# A helical minibinder for a Ska2 N-terminal domain

The target is a Ska2 N-terminal domain-containing protein from Astacidea, and the sequence shown may be just one domain of it.

Target sequence: MEPAAQRLEVLFSKAESELATLSCMINQEFSILAAAQGVDTQVINELVHNVKNIRAQLNQILSEVLEFQQQQQTVMSSMQSQLSTLCVQFNDLSMIIGPAALEAGSDKEYSTE

Starting binder sequence: MAARPPRQPIRQLIENVLDKIDELEVILERNAGRMSPFRRAFVRRRLSRIKRIFEEAKESVSR

Computed backbone of the complex, before any changes:
């Protein structure tokens, strides 16, 4: 799990907790004002609606962060597999080309050793 | 496939939330006289903290 995604998850968990507390406070204010009558319920409804919208957007952000993290892990695994394959191919190529290049550059036929 | 950002960049999603928090602050201030002073101050303090959390999250996402 990437440290940046973990940091974001911690921050968003704190934000959700603060938003839940805020929603509870607004609902309490609405109950008090409704009991007193003459309250502007449009204001309370706007506040509650906005808090609900913010919480929905937070859930969307959490989903996008998790999806992005999974995509990064998939790409990393694919890149690691491709790099491993390239390393094997490079080693095979080096073993063929290296000896052939040495043979062509050095015309040694006989060694007394 | 390279590591691409989500369909809507996470930074942009966070900025949308910050805009909603600003809208909520405007509504709160327009109606400040209809709330008790203590609850108004408490709501303001909570909104400030929430805004700071999202601003910190925005900075944590690569620019």
């Amino acid at each position: 799990m990437e440290p940046a995604a973990q940091r974001l998850e911690v921050l968003f968990s704190k934000a959700e907790s603060e938003l839940a507390t805020l929603s509870c406070m607004i609902n309490q204010e609405f109950s008090i004002l409704a009991a007193a009558q003459g309250v502007d319920t449009q204001v309370i409804n706007e506040l509650v609606h906005n808090v609900k919208n913010i919480r929905a957007q937070l859930n969307q952000i959490l989903s996008e962060v998790l999806e992005f993290q999974q995509q990064q892990q998939t790409v990393m695994s694919s890149m690691q597999s491709q790099l491993s394959t390239l390393c094997v191919q490079f080693n095979d190529l080096s073993m063929i080309i290296g000896p052939a290049a040495l043979e062509a550059g050095s015309d040694k036929e006989y060694s007394t050793e | 496939m390279a590591a691409r950002p989500p369909r809507q960049p996470i930074r942009q999603l966070i900025e949308n939330v910050l805009d909603k928090i600003d809208e909520l602050e405007v509504i709160l201030e327009r109606n400040a006289g209809r709330m008790s002073p203590f609850r108004r101050a408490f709501v303001r303090r909570r909104l400030s903290r929430i805004k700071r959390i999202f601003e910190e999250a925005k900075e944590s996402v690569s620019r």

The binder has 63 residues, arranged as a short N-terminal tail and two helices joined by a turn. At the outset it has no well-defined placement on the target, so none of its residues can be assigned a partner. All structures and binding outcomes here are computed predictions, with no affinity measurements behind them.

Each step mutates the working design, meaning the best so far, and is compared with it. Mutations always refer to the binder.

## Along the two helices

Step 1 combines I27L in helix 1 with F54L and A57P in helix 2. The set is expected to weaken the complex, and it is dropped. The variant has no reliable placement either, so contacts offer no explanation. Proline lacks a backbone amide hydrogen, however, and may disrupt helix 2.

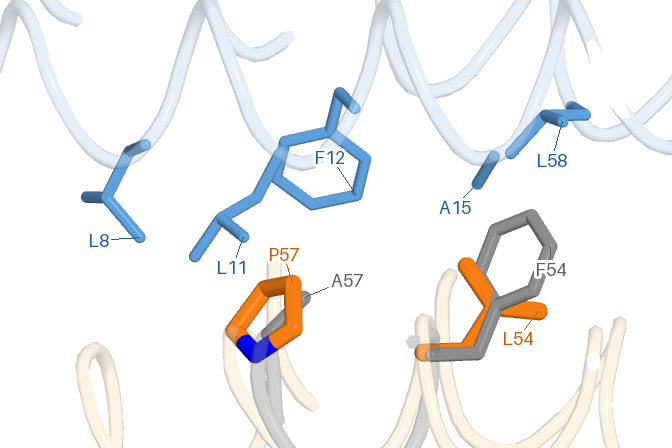
F54L and A57P near target L8, L11, F12, A15 and L58, with old side chains gray, new ones orange and target residues blue. Throughout, dashed lines are the polar contacts of just the one model drawn; the text goes by what most predictions agree on, which may be fewer bonds.

Step 2 makes I21L and E23A in helix 1 and I53D in helix 2. Against the working design, predicted binding is worse, and the placement stays uncertain. Aspartate is a plausible liability, since it favors helices poorly and puts a charge where a hydrophobic side chain was.

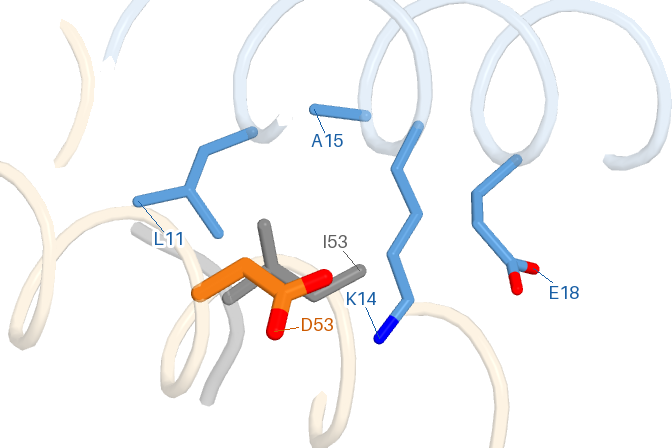
I53D beside target L11, K14, A15 and E18.

Step 3 brings I14R and E23F to helix 1 and V61K to helix 2. The modelled interface binds worse, again without a clear position. Exchanging two hydrophobic residues for long cations may remove surface needed for folding or docking.

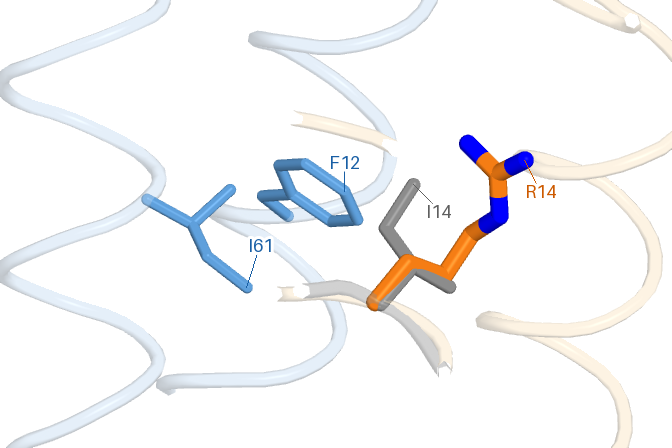
I14R with target F12 and I61.

Step 4 replaces three arginines, through R4E in the tail and R44L and R46H in helix 2. The result is no real shift in predicted binding, and the working design stays. This loss of positive charge does not settle the binder onto a site.

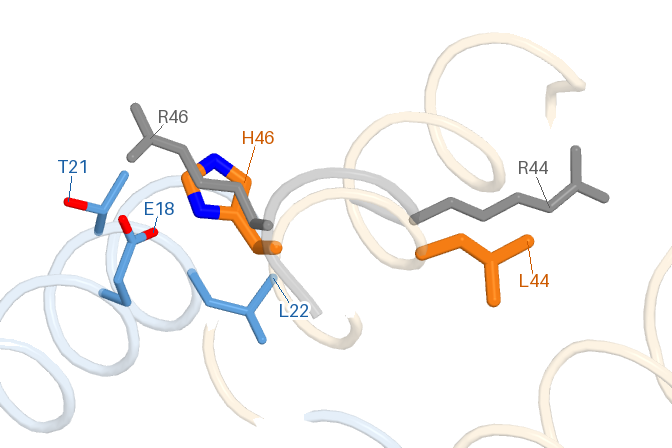
R46H and R44L, shown with target E18, T21 and L22.

Step 5 pairs A2I in the tail with L13T and V17R in helix 1. The combination is predicted to be unfavorable, and docking remains unresolved. Positions 13 and 17 lie a helical turn apart, so making both polar may erode a continuous hydrophobic face.

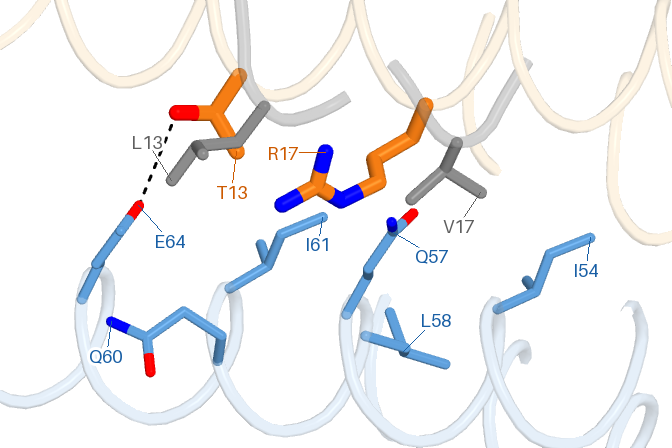
V17R and L13T near target I54, Q57, L58, Q60, I61 and E64.

Step 6 makes N16S in helix 1 and I50Y and F54V in helix 2. The change hurts computed binding and gives no dependable contacts. Both steps that shrink F54 fare worse, which hints at a need for its ring, though other mutations accompany it each time.

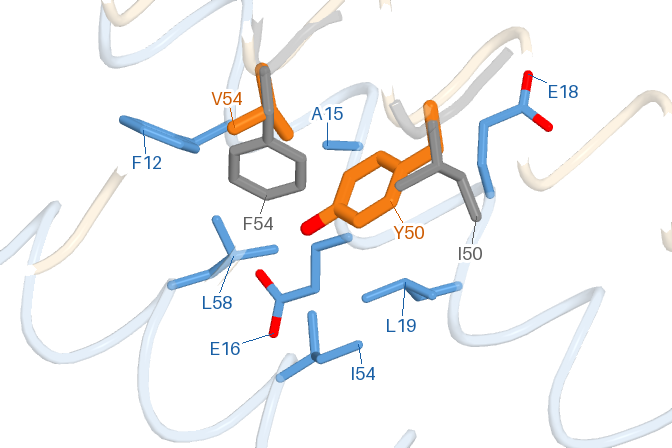
I50Y and F54V with target F12, A15, E18, L19, I54 and L58.

Step 7 introduces K20E and L24E in helix 1 and L47M in helix 2. These are expected to leave the complex about as it is, and they are not kept. With neither design firmly placed, the tie says little about whether an interface would tolerate the added acids.

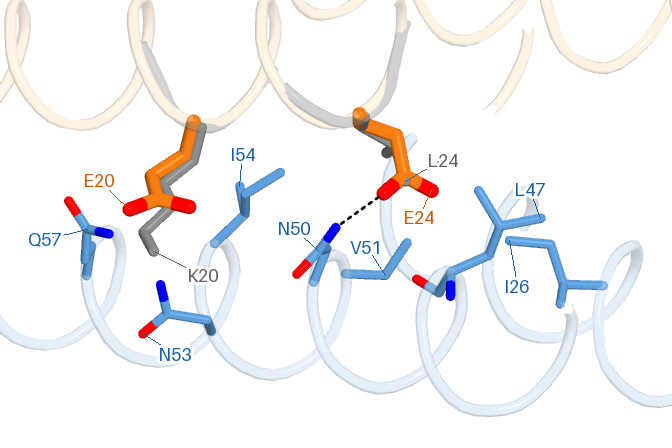
L24E and K20E near target L47, N50, V51, I54 and Q57.

Step 8 tries P6D and E23D in helix 1 with L47Y in helix 2. Predicted binding is judged roughly equivalent, and the working design stands. Replacing P6 with an acid, in this company, yields no settled position.

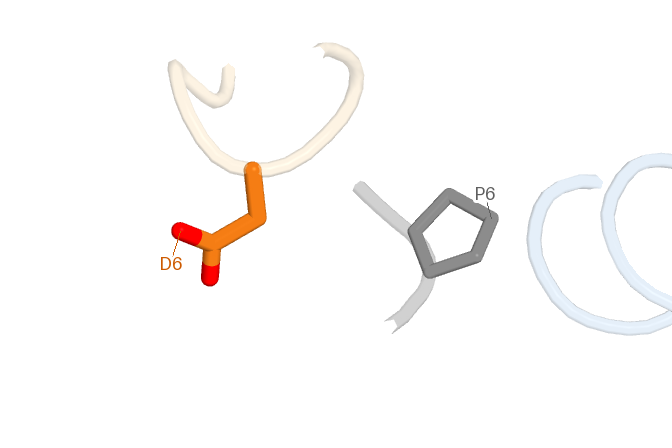
P6D, with no target residue close enough to be drawn.

Step 9 makes P6V and L24G in helix 1 and I53A in helix 2. The interface is predicted to bind worse, and its geometry is still uncertain. Glycine loosens a helix, and both it and alanine give up hydrophobic bulk, which could account for the decline.

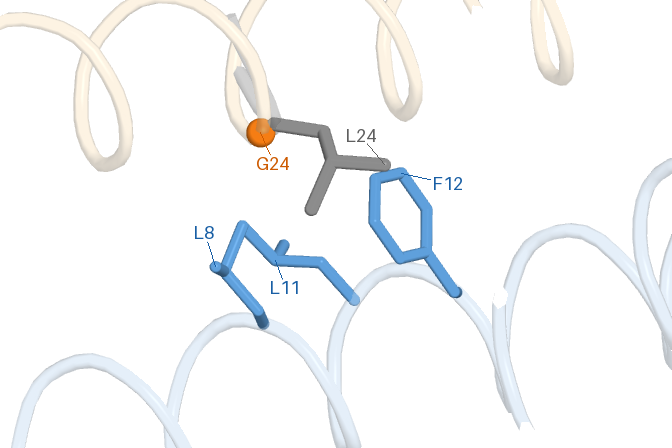
L24G, shown with target L8, L11 and F12.

## The N-terminal end and helix 2

Step 10 combines P5R in the tail with R46H and I50L in helix 2. They bring no appreciable shift in computed binding and are set aside. As in step 4, a variant carrying H46 remains without a defined site.

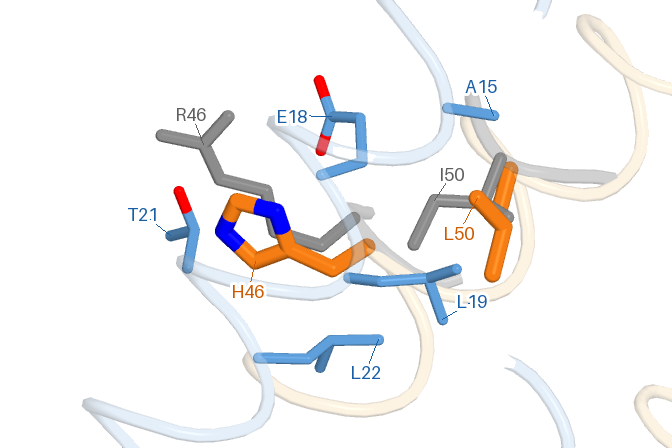
I50L and R46H near target A15, E18, L19, T21 and L22.

Step 11 makes P6I at the start of helix 1, with R39E and R46H in helix 2, none of which has an established partner beforehand. The set is favorable for predicted binding and becomes the working design.

The binder now takes a definite position across the target's helices. Its I6 rests on target F68, E39 lies against target F30 and L33, and H46 hydrogen-bonds to target E18 while touching T21. Isoleucine offers the aromatic ring a branched hydrophobic partner, and glutamate may ease repulsion in the binder's arginine-rich stretch. H46 is evidently not enough in steps 4 and 10, so the gain belongs to the combination.

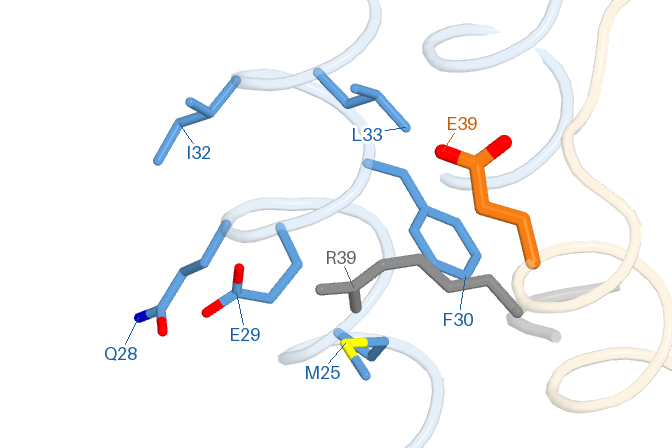
R39E beside target M25, Q28, E29, F30, I32 and L33.

Step 12 makes A2S, E39K and I53V. Binder A2, in the tail, has no lasting contact. In helix 2, E39 touches target F30 and L33, and I53 sits on target L11, K14 and A15. The change hurts predicted binding severely and is discarded.

The defined placement is lost. Lysine restores the positive charge that position 39 carries in all the earlier undocked designs, while valine shortens a hydrophobic contact. Either could be responsible.

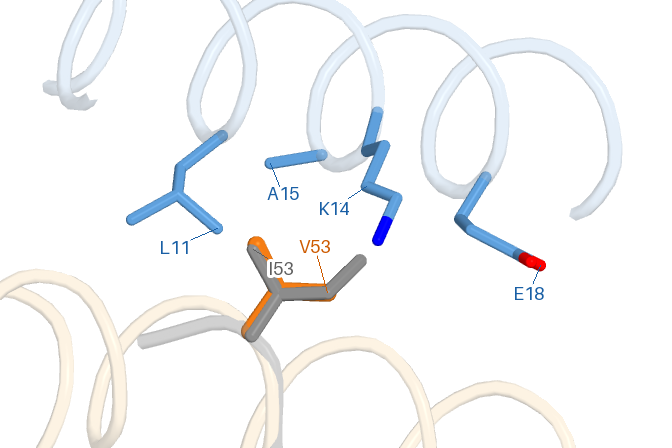
I53V with target L11, K14, A15 and E18.

Step 13 tries I10L, F42V and A57R. In helix 1, I10 meets target E64 and V65. In helix 2, F42 covers target L22, M25 and F30, and A57 lies against target F12. These mutations are expected to weaken the complex greatly, and they are dropped.

Again no reliable placement survives. Valine probably cannot span the patch that the phenyl ring covers, and arginine may be too large for the space beside target F12. The step does not separate these effects from that of I10L.

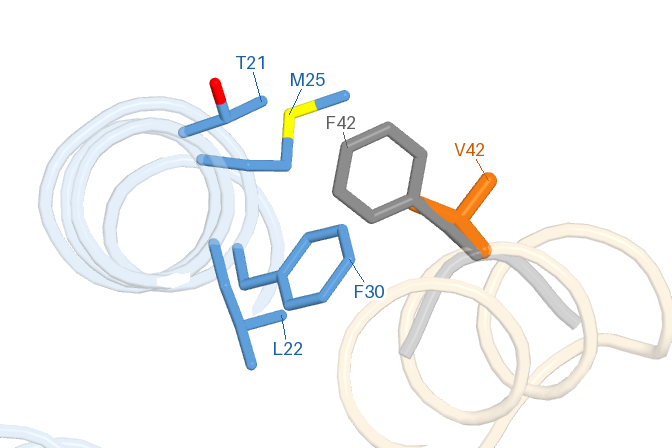
F42V, shown with target T21, L22, M25 and F30.

## The middle of helix 1 and the C-terminal end

Step 14 makes N16E in helix 1 and S60I near the end of helix 2. Binder N16 only grazes target Q57, and S60 only grazes target R7 and L8. Predicted binding is judged better, and both mutations are carried forward.

E16 now hydrogen-bonds to target Q57, and I60 nestles against target A4, R7 and L8. The longer glutamate seems to reach the glutamine amide more easily, while isoleucine supplies nonpolar surface that serine lacks. Both marginal contacts become substantial, and either may contribute.

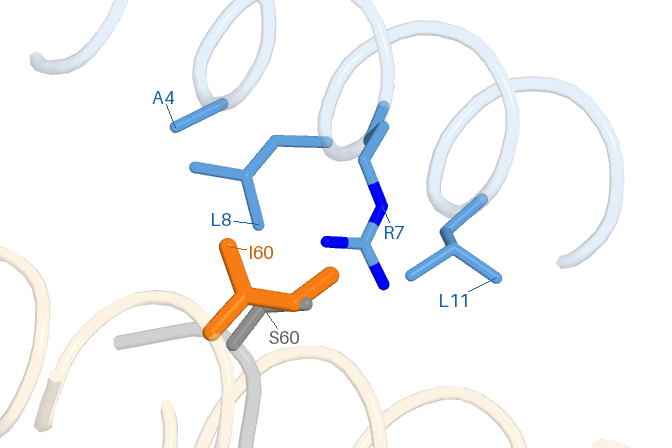
S60I against target A4, R7, L8 and L11.

## Helix 1 and the turn

Step 15 combines V17S and K20L in helix 1 with M35L in the turn. The old residues touch target Q57, I54 and V43, respectively. The modelled interface binds about the same, so the working design is unchanged.

S17 merely brushes target Q57 and I61, whereas L20 contacts target N53 as well as I54, and L35 keeps target V43. Elsewhere, binder I21 gains target I54 and binder F54 loses target A15. Small gains and losses appear to cancel.

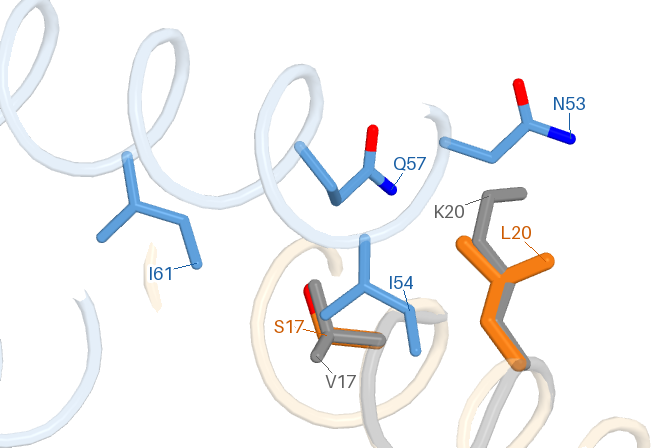
K20L and V17S near target N53, I54, Q57 and I61.

Step 16 makes P9V and R34Q at opposite ends of helix 1, with M35L in the turn. Binder P9 has no consistent partner, while R34 and M35 both lean on target V43. The result is a large improvement in predicted binding, and this becomes the working design.

V9 now lies against target E64, and Q34 and L35 retain target V43. Binder I6 extends to target E67, while binder V61 loses target L8. Removing proline may regularize the start of helix 1, and glutamine takes a charge away from a hydrophobic contact. M35L also appears in the tie at step 15, which points toward the other two mutations without isolating either.

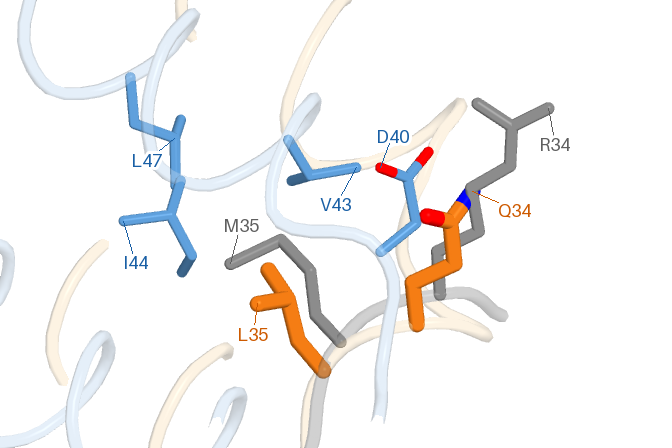
M35L and R34Q with target D40, V43, I44 and L47.

Step 17 revisits V17S and K20L and adds V43A in helix 2. Binder V17 touches target Q57, K20 touches target I54, and the binder's own V43 sits on target L22 and F30. The set is predicted to be strongly unfavorable and is not kept.

The binder loses its defined position. Since V17S and K20L are tolerated in step 15, the likeliest cause is a gap left by alanine at the hydrophobic patch. The backgrounds differ, so this remains an inference.

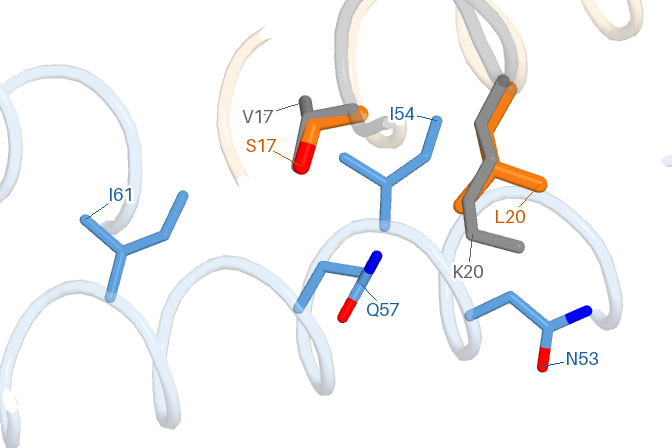
K20L and V17S, shown with target N53, I54, Q57 and I61.

## The whole interface

The best design is the one from step 16, carrying P6I, P9V, N16E, R34Q, M35L, R39E, R46H and S60I. It is predicted to bind far better than the start, and its interface is modelled with confidence.

Final binder sequence: MAARPIRQVIRQLIEEVLDKIDELEVILERNAGQLSPFERAFVRRHLSRIKRIFEEAKEIVSR

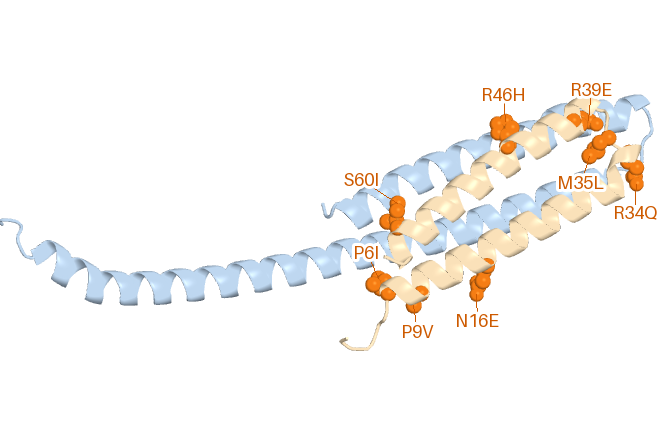
The final complex, with the target pale blue, the binder pale orange and side chains that differ from the start as orange spheres.

## What this target wants

The predictions favor two intact helices presenting a long, mostly hydrophobic face. On binder helix 2, an aromatic F42 and a branched V43 cover the patch formed by target L22, M25 and F30. Further along, I50, I53 and F54 meet target L11, F12, A15 and L19. A small A57 fits beside target F12, and a hydrophobic I60 reaches target L8.

On helix 1, the models favor aliphatic side chains at 6, 9, 10 and 13 against the target stretch from Q60 to F68. Binder I14 meets target F12, L24 meets target L47, and uncharged Q34 and L35 rest on target V43.

Polar residues suit specific partners. Binder H46 hydrogen-bonds to target E18, and R49 forms a salt bridge with the same glutamate. Binder E16 pairs with target Q57, and R4 with target E64 and E67.

The predictions argue against shrinking binder 42, 43, 53 or 54, placing a positive charge at 39, putting arginine at 14, 17 or 57, and introducing proline or glycine within a helix. Every one of these mutations is tested alongside others, and several before the binder has a defined position, so the overall pattern is firmer than any single assignment.